Tuning a nanobody against a DUF4890 protein

The starting design is a 113-residue nanobody that sits against two helical stretches of its target, a DUF4890 domain-containing protein from Flavobacteriaceae. Every structure and binding effect described here is computed, and none has been measured.

Target sequence: MKKLIFVIIICLSTTIQAQTDKNAQNVADKMTEVMDLSDTQSKKVFEMLSERNKERRELKAKYGSDKEGFKVEAKKVEQQFNKNLRNFVGNEKMKMWAKYRNELKVK

Starting nanobody: DVQLQASGGGSVQAGGSLRLSCVASQNISIFDALGWYRQVPGSQRERVALIVLRITFYAGSVEGRFTISRDNAKNSIYLQMNNLKPEDSAVYYCRAQVGRPYWGQGTQVTVSS

The two are predicted to dock like this:
């Protein structure tokens, strides 16, 4: 029984991490394409996105069904992430990313 | 699998123009991104131009002189290069992206002073 519970916890953690890493990897790949990032920059951006995703998961667990509490704190995480990303890639690359993101919103 | 064939390179005097073409073996409307890159020996390949969604991006060194375009009916990607400079001399590669990147064979551009 203890071994089965342990295996289930490991599998759940691995599945959640793999899903988060996949999203972070997909976004990092798109950022790399749009912003013309080097391999080194792409790896760092993937790490930054993975950390953002981890912070968002922790907020979702903390706030549960409190949608407004989650929304407020998630906005702060996104603002800090965008600030850190701008500091890392520079203003010119952030302009490229902003232009791409704005185009995604056009209907 | 996707194959890309680049052509239109050649030799030209500074101030001249060239038009590069890249023909895809597949319908180019399926690609998320289409671009042109260039490489001089001993350097890393650098991006010259990109089409993604309905927008274009250019390297600062070619802004205002080069124009990337596409013709979906001809499965073709183009690079119009005007007011060419000796520093534009390189092997030019087209690139198309869907899930993974696909590269064309290079076409040499040589600009004499």
């Amino acid at each position: 029984m203890k071994k089965l519970i342990f295996v289930i916890i490991i599998c759940l953690s691995t599945t959640i991490q793999a899903q988060t890493d996949k999203n972070a990897q997909n976004v990092a790949d798109k950022m790399t394409e749009v912003m013309d990032l080097s391999d080194t920059q792409s790896k760092k951006v993937f790490e930054m996105l993975s950390e953002r995703n981890k912070e968002r998961r922790e907020l979702k667990a903390k706030y549960g069904s409190d949608k407004e509490g989650f929304k407020v704190e998630a906005k702060k995480v996104e603002q800090q992430f965008n600030k850190n990303l701008r500091n890392f890639v520079g203003n010119e690359k952030m302009k490229m990313w902003a232009k791409y993101r704005n185009e995604l919103k056009v209907k | 699998d996707v194959q890309l064939q680049a052509s239109g390179g050649g030799s030209v005097q500074a101030g001249g123009s060239l038009r590069l073409s890249c023909v895809a073996s597949q319908n180019i409307s399926i690609f998320d991104a289409l671009g042109w890159y260039r490489q001089v020996p001993g350097s890393q390949r650098e991006r010259v131009a990109l089409i993604v969604l309905r927008i274009t991006f250019y390297a600062g060194s070619v802004e205002g002189r080069f124009t990337i375009s596409r013709d979906n009916a001809k499965n073709s990607i183009y690079l119009q290069m005007n007011n060419l400079k000796p520093e534009d001399s390189a092997v030019y590669y087209c690139r198309a992206q869907v899930g993974r990147p696909y590269w064309g064979q290079g076409t040499q551009v040589t600009v004499s002073s």

Numbering runs sequentially along each chain, with no antibody scheme. On one stretch, the target's Glu33 touches the binder's Ala33 (CDR1) and forms a salt bridge with its Arg95 (CDR3). The framework's Arg47 hydrogen-bonds to the backbone of target Glu33 and Val34 and rests against target Asp36.

CDR2 covers the other stretch. Its Val52, Leu53 and Ile55 gather around the target's Tyr100, Arg54 pairs with target Glu103, Thr56 makes a backbone hydrogen bond to target Lys99, and Phe57 spans target Val34, Met96 and Lys99. Each new design adds mutations to the best binder so far, called the template, and is compared with it.

Would you expect Phe31→Tyr + Ala33→Pro to loosen the binder's hold? Prediction: no, it tightens greatly. In CDR1, Phe31 had no steady contact, whereas Tyr31 makes a backbone hydrogen bond to the target's Lys30 and leans on its Leu104. Pro33 touches target Glu33 as alanine did, and its ring may stiffen the loop. The credit cannot be divided, and both mutations enter the template.

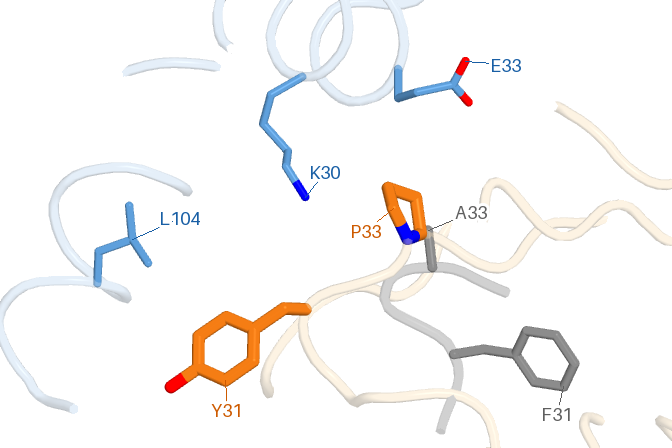
Ala33→Pro and Phe31→Tyr near target Lys30, Glu33 and Leu104, with old side chains gray, new ones orange and target residues blue. These views use one predicted model apiece and draw its polar contacts as dashes; the text goes by what most predictions agree on, which may be fewer bonds.

Does Tyr31→Phe + Leu50→His make the binder stick better? Prediction: no, binding is far worse. The variant has no reliable pose, so its contacts cannot be read. It undoes the tyrosine and puts a polar ring in CDR2 where Leu50 only grazed the target's Glu33 and Val34. Either could be responsible, and the template stays.

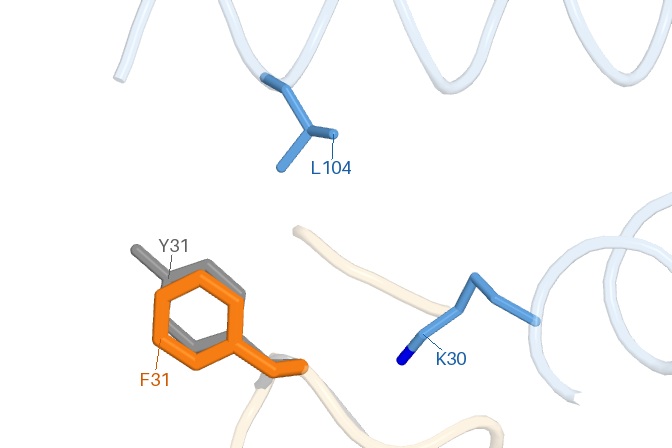
Tyr31→Phe, overlaid on the template's pose, near target Lys30 and Leu104.

Is Tyr31→Asp + Leu53→His a help, a hindrance or neither? Prediction: a help. Asp31 keeps the backbone bond to the target's Lys30 but gives up its Leu104. In CDR2, His53 touches only that leucine, dropping target Tyr100 and Glu103, while the binder's Ile55 and Phe57 pick up Leu104 and Tyr100 respectively. An acid may suit the nearby lysine, though no salt bridge appears here. This becomes the template.

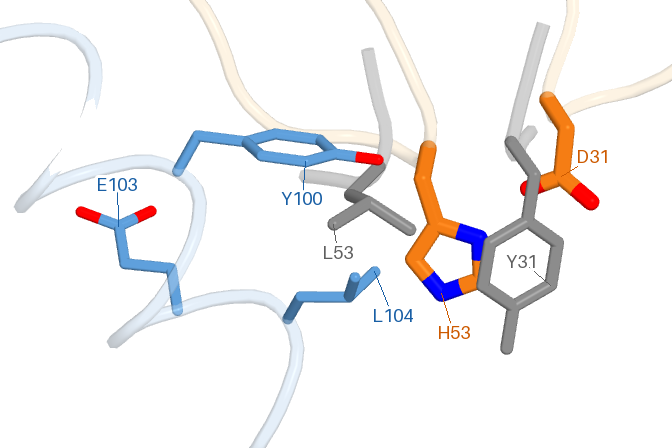
Leu53→His and Tyr31→Asp with target Tyr100, Glu103 and Leu104.

Would you keep or drop Ile30→Glu + Asp31→Tyr + Gln97→Leu? Prediction: drop it, as binding suffers. The binder's position 30 makes no steady contact either way. Tyr31 regains the target's Leu104, and in CDR3, Leu97 adds target Asp29 to glutamine's contact with Glu33. However, His53 and Ile55 both leave target Leu104, and Thr56 loses its backbone bond. The cost may lie in that loosening of CDR2.

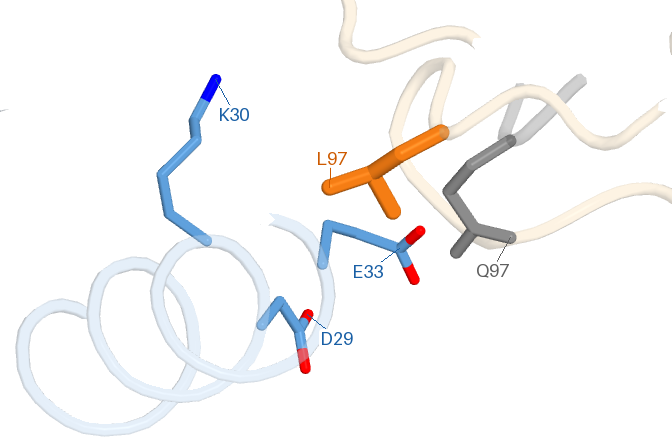
Gln97→Leu beside target Asp29, Lys30 and Glu33.

Gain, loss or no change from Ile55→Thr + Phe57→Leu + Arg95→Tyr? Prediction: a large loss, with no dependable pose. Ile55 lay against the target's Lys99, Tyr100, Glu103 and Leu104, Phe57 bridged the two helical stretches, and Arg95 paired with target Glu33. Shrinking both hydrophobic side chains while removing the charge probably takes away too much at once.

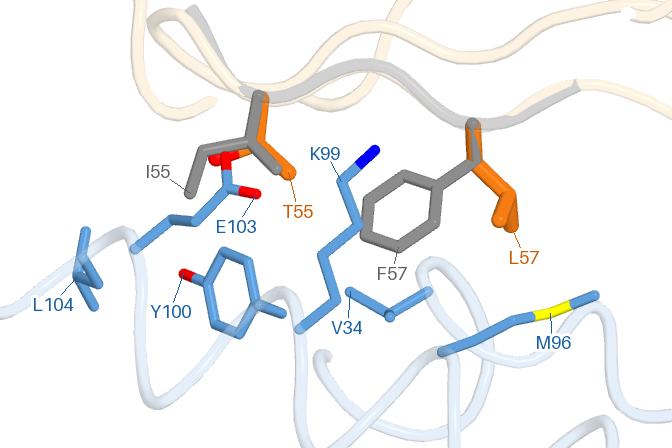
Phe57→Leu and Ile55→Thr, overlaid on the template's pose, with target Val34, Met96, Lys99, Tyr100, Glu103 and Leu104.

Should Pro33→Ala + Val52→Ile + His53→Gly weaken the grip? Prediction: no, it is about the same. Ala33 still meets the target's Glu33, and Ile52 still meets its Tyr100. Gly53 gives up target Leu104, and Ile55 slips off target Lys99. Unless the effects cancel, neither proline nor histidine is essential here. The template is unchanged.

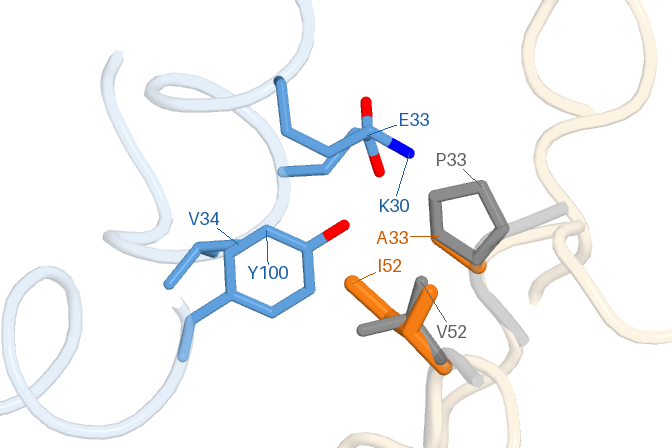
Val52→Ile and Pro33→Ala with target Lys30, Glu33, Val34 and Tyr100.

Does Arg95→Asn + Gln97→Arg improve binding? Prediction: no, it makes binding much worse. Short, neutral Asn95 loses the salt bridge to the target's Glu33. Arg97 touches that glutamate, as glutamine did, without forming a replacement bridge. A positive charge elsewhere in CDR3 apparently cannot stand in for one at position 95.

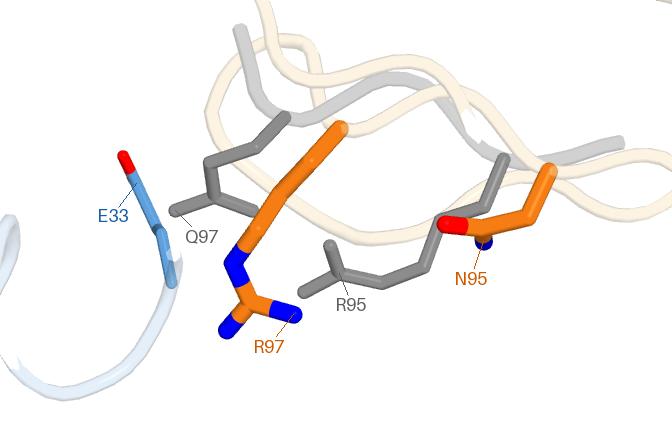
Gln97→Arg and Arg95→Asn around target Glu33.

What is your verdict on Pro33→Leu + Ile55→Phe + Arg95→Asp? Prediction: a major hindrance, and the binder finds no convincing pose. Asp95 would replace attraction to the target's Glu33 with repulsion. Larger side chains might also crowd that glutamate and the patch around target Tyr100, but none of these effects is isolated.

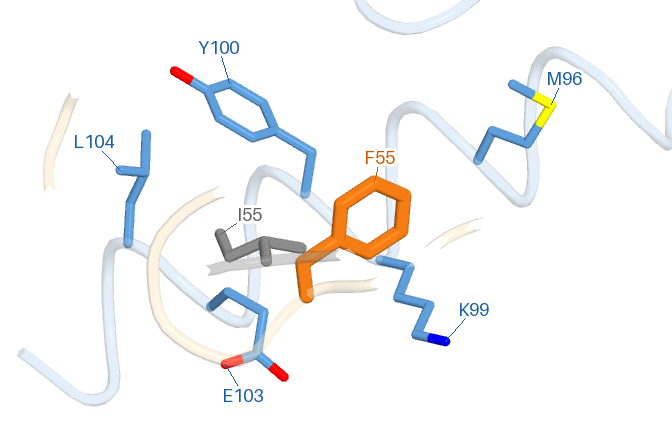
Ile55→Phe among target Met96, Lys99, Tyr100, Glu103 and Leu104.

Keep or drop Asp31→Leu + Pro33→Val + Leu50→Trp? Prediction: drop it, because binding weakens. Leu31 loses the backbone bond to the target's Lys30, and Gln97 leaves target Glu33, which Val33 still touches. Yet Trp50 hydrogen-bonds to the backbone of target Glu33 and Val34 and reaches its Met96, while the binder's Asp32 and Arg47 gain salt bridges to Lys30 and Asp36 respectively. The contacts alone do not explain the decline.

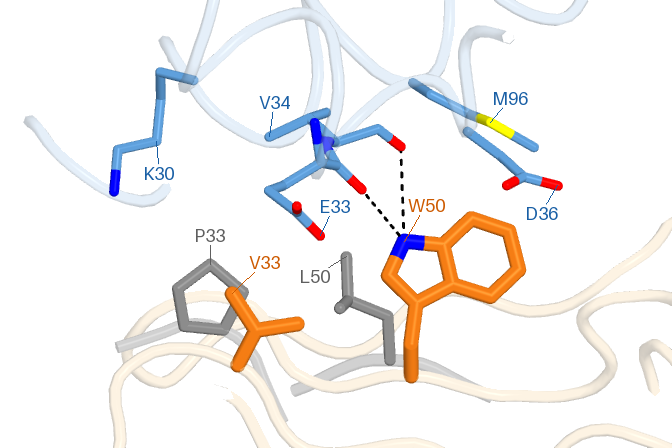
Leu50→Trp and Pro33→Val with target Lys30, Glu33, Val34, Asp36 and Met96.

Is Asp31→Phe + His53→Arg + Ile55→Val a gain, a loss or no change? Prediction: a heavy loss, leaving the pose uncertain. The mutations remove the acid near the target's Lys30, put a charge beside its Leu104 and trim the side chain lying across its Lys99 and Tyr100. Any of them could contribute.

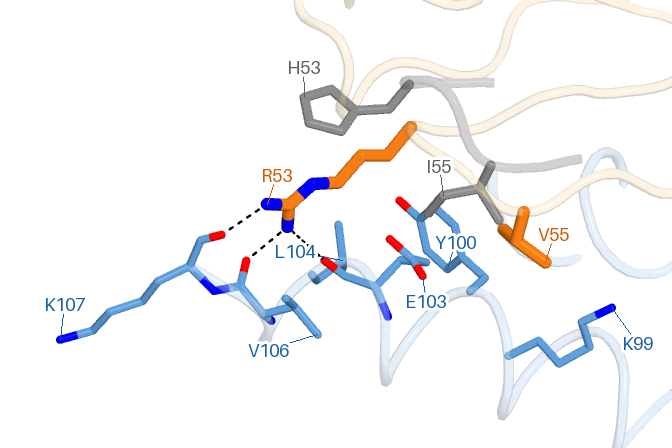
Ile55→Val and His53→Arg with target Lys99, Tyr100, Glu103, Leu104, Val106 and Lys107.

Would you expect Asp32→Asn + His53→Leu + Gln97→Leu to loosen the hold? Prediction: no, it tightens. CDR1's position 32 has no steady contact before or after. Leu53 recovers the target's Tyr100 and Glu103 alongside Leu104, and Leu97 spreads over target Asp29, Lys30 and Glu33, plausibly covering the carbon parts of these charged side chains. Arg54 regains its salt bridge to target Glu103, although Ile55, Thr56 and Phe57 each shed some contact. Leu97 also appeared in a weaker design, so context seems to matter. All three mutations go into the template.

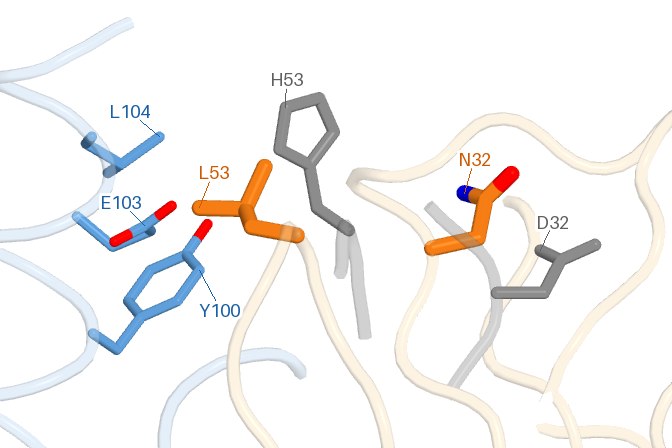
His53→Leu and Asp32→Asn with target Tyr100, Glu103 and Leu104.

Does Pro33→Asp + Pro101→Leu help the binder stick? Prediction: no, it makes binding worse. Where proline lay against the target's Lys30 and Glu33, Asp33 pairs with the lysine but sits close to the like-charged glutamate. Asp31 loses its backbone bond, and Leu53 leaves target Tyr100 and Leu104. In CDR3, Leu101 gives up only a faint touch on target Glu33, so repulsion at position 33 is the likelier cause.

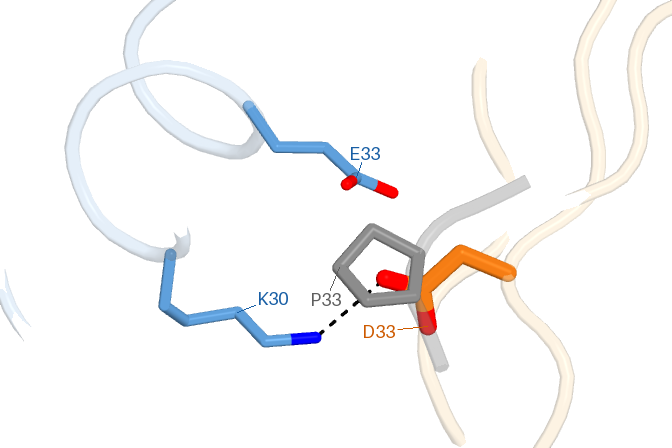
Pro33→Asp beside target Lys30 and Glu33.

Help, hindrance or neither: Ile30→Glu + Arg54→Ser? Prediction: neither, really. The binder's Glu30 forms a salt bridge to the target's Lys107, where isoleucine had no steady partner. Ser54 swaps arginine's salt bridge to target Glu103 for a hydrogen bond. These may offset each other, or both may matter little. The template stands.

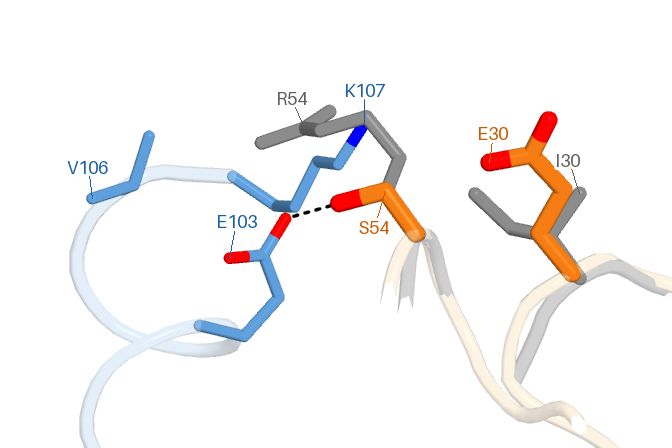
Arg54→Ser and Ile30→Glu with target Glu103, Val106 and Lys107.

Would you keep Asp31→Tyr + Arg54→Ser? Prediction: either way, binding hardly shifts. In this template, Asp31 has a salt bridge to the target's Lys30 and a hydrogen bond to its Tyr100. Tyr31 trades these for packing against target Leu104 and keeps the backbone bond to Lys30. Ser54 hydrogen-bonds to target Glu103 and Lys107, again suggesting that arginine is replaceable here. Neither mutation is carried forward.

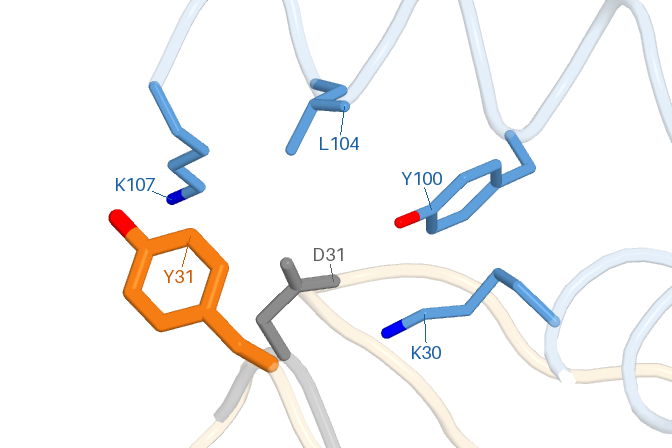
Asp31→Tyr with target Lys30, Tyr100, Leu104 and Lys107.

Gain, loss or no change from Pro33→Asp + Phe57→Ser? Prediction: a large loss, with no trustworthy pose. Asp33 was part of a milder decline earlier, which points toward Ser57 for the extra damage. A small polar side chain is unlikely to replace a ring covering the target's Val34, Met96 and Lys99.

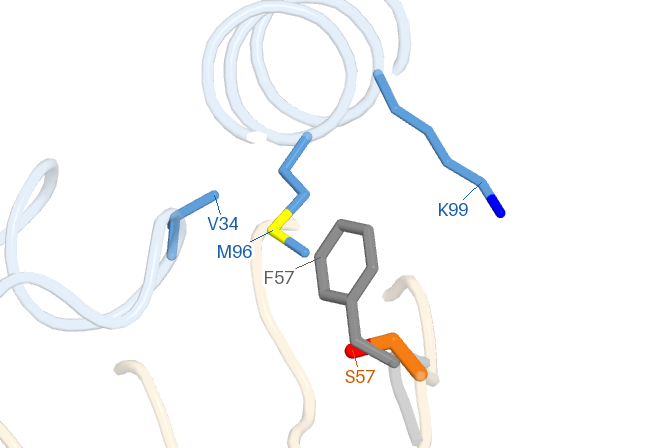
Phe57→Ser, overlaid on the template's pose, with target Val34, Met96 and Lys99.

Will Asp31→Leu + Leu53→Tyr + Gly99→Ser slacken the hold? Prediction: yes, it loosens. Leu31 keeps the backbone bond to the target's Lys30 but cannot make aspartate's side-chain bonds. Tyr53 retains only target Glu103, losing Tyr100 and Leu104, and the binder's Ser99 drops a marginal CDR3 contact with target Asp29. Since glycine was tolerated at 53 in an earlier template, lost packing there may not be the whole explanation.

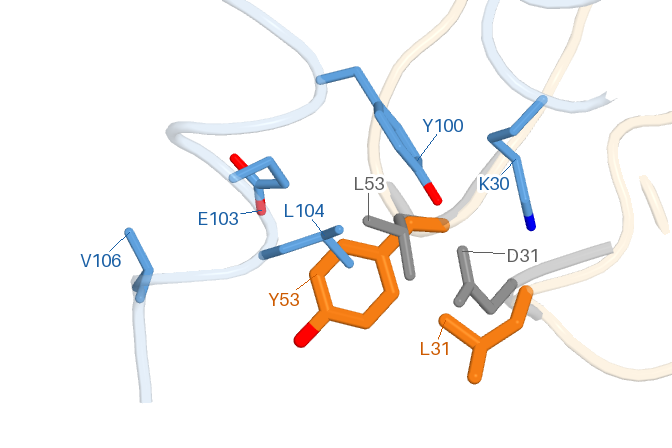
Leu53→Tyr and Asp31→Leu with target Lys30, Tyr100, Glu103, Leu104 and Val106.

Does Arg95→Gln + Leu97→Phe make the binder stick better? Prediction: no, binding is far worse. Gln95 loses both the salt bridge and the packing against the target's Glu33. Phe97 touches that glutamate but leaves target Asp29 and Lys30. Thr56 recovers its backbone bond, apparently too little to compensate.

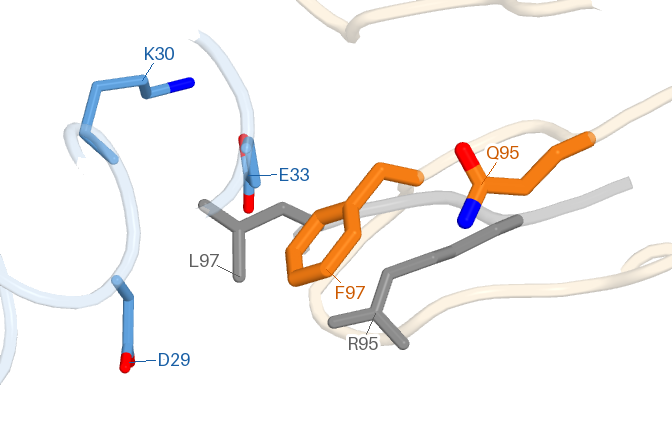
Leu97→Phe and Arg95→Gln with target Asp29, Lys30 and Glu33.

The best design overall is therefore the template carrying Phe31→Asp + Asp32→Asn + Ala33→Pro + Gln97→Leu relative to the start. It is predicted to bind far better than the starting nanobody, with a confidently modelled interface.

Final nanobody: DVQLQASGGGSVQAGGSLRLSCVASQNISIDNPLGWYRQVPGSQRERVALIVLRITFYAGSVEGRFTISRDNAKNSIYLQMNNLKPEDSAVYYCRALVGRPYWGQGTQVTVSS

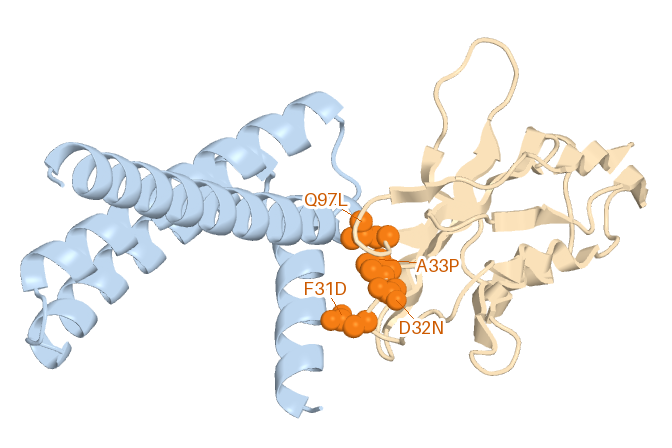
The whole final complex, with the target pale blue, the binder pale orange and side chains that differ from the start as orange spheres.

The predictions favor a binder that grips both helical stretches. On the first, the target's Glu33 wants Arg95 opposite it: every design replacing that arginine fares far worse, though each carries other mutations too. Around that pair, they favor a small, uncharged residue at binder position 33, and the best design lays Leu97 over target Asp29, Lys30 and Glu33. At binder position 31, aspartate or tyrosine suits target Lys30, while leucine and phenylalanine appear only in weaker designs. Arg47 bonds to the target backbone in both the starting and final designs but is never varied.

On the second stretch, the predictions favor hydrophobic cover: Phe57 against the target's Val34, Met96 and Lys99, Ile55 against its Lys99, Tyr100 and Glu103, and valine or isoleucine at 52. Binder position 53 is more forgiving, with leucine in the best design, and position 54 accepts arginine or serine facing target Glu103. The changes to avoid, on these predictions, are removing Arg95, shrinking Phe57, replacing Ile55 and placing an acid next to the target's Glu33.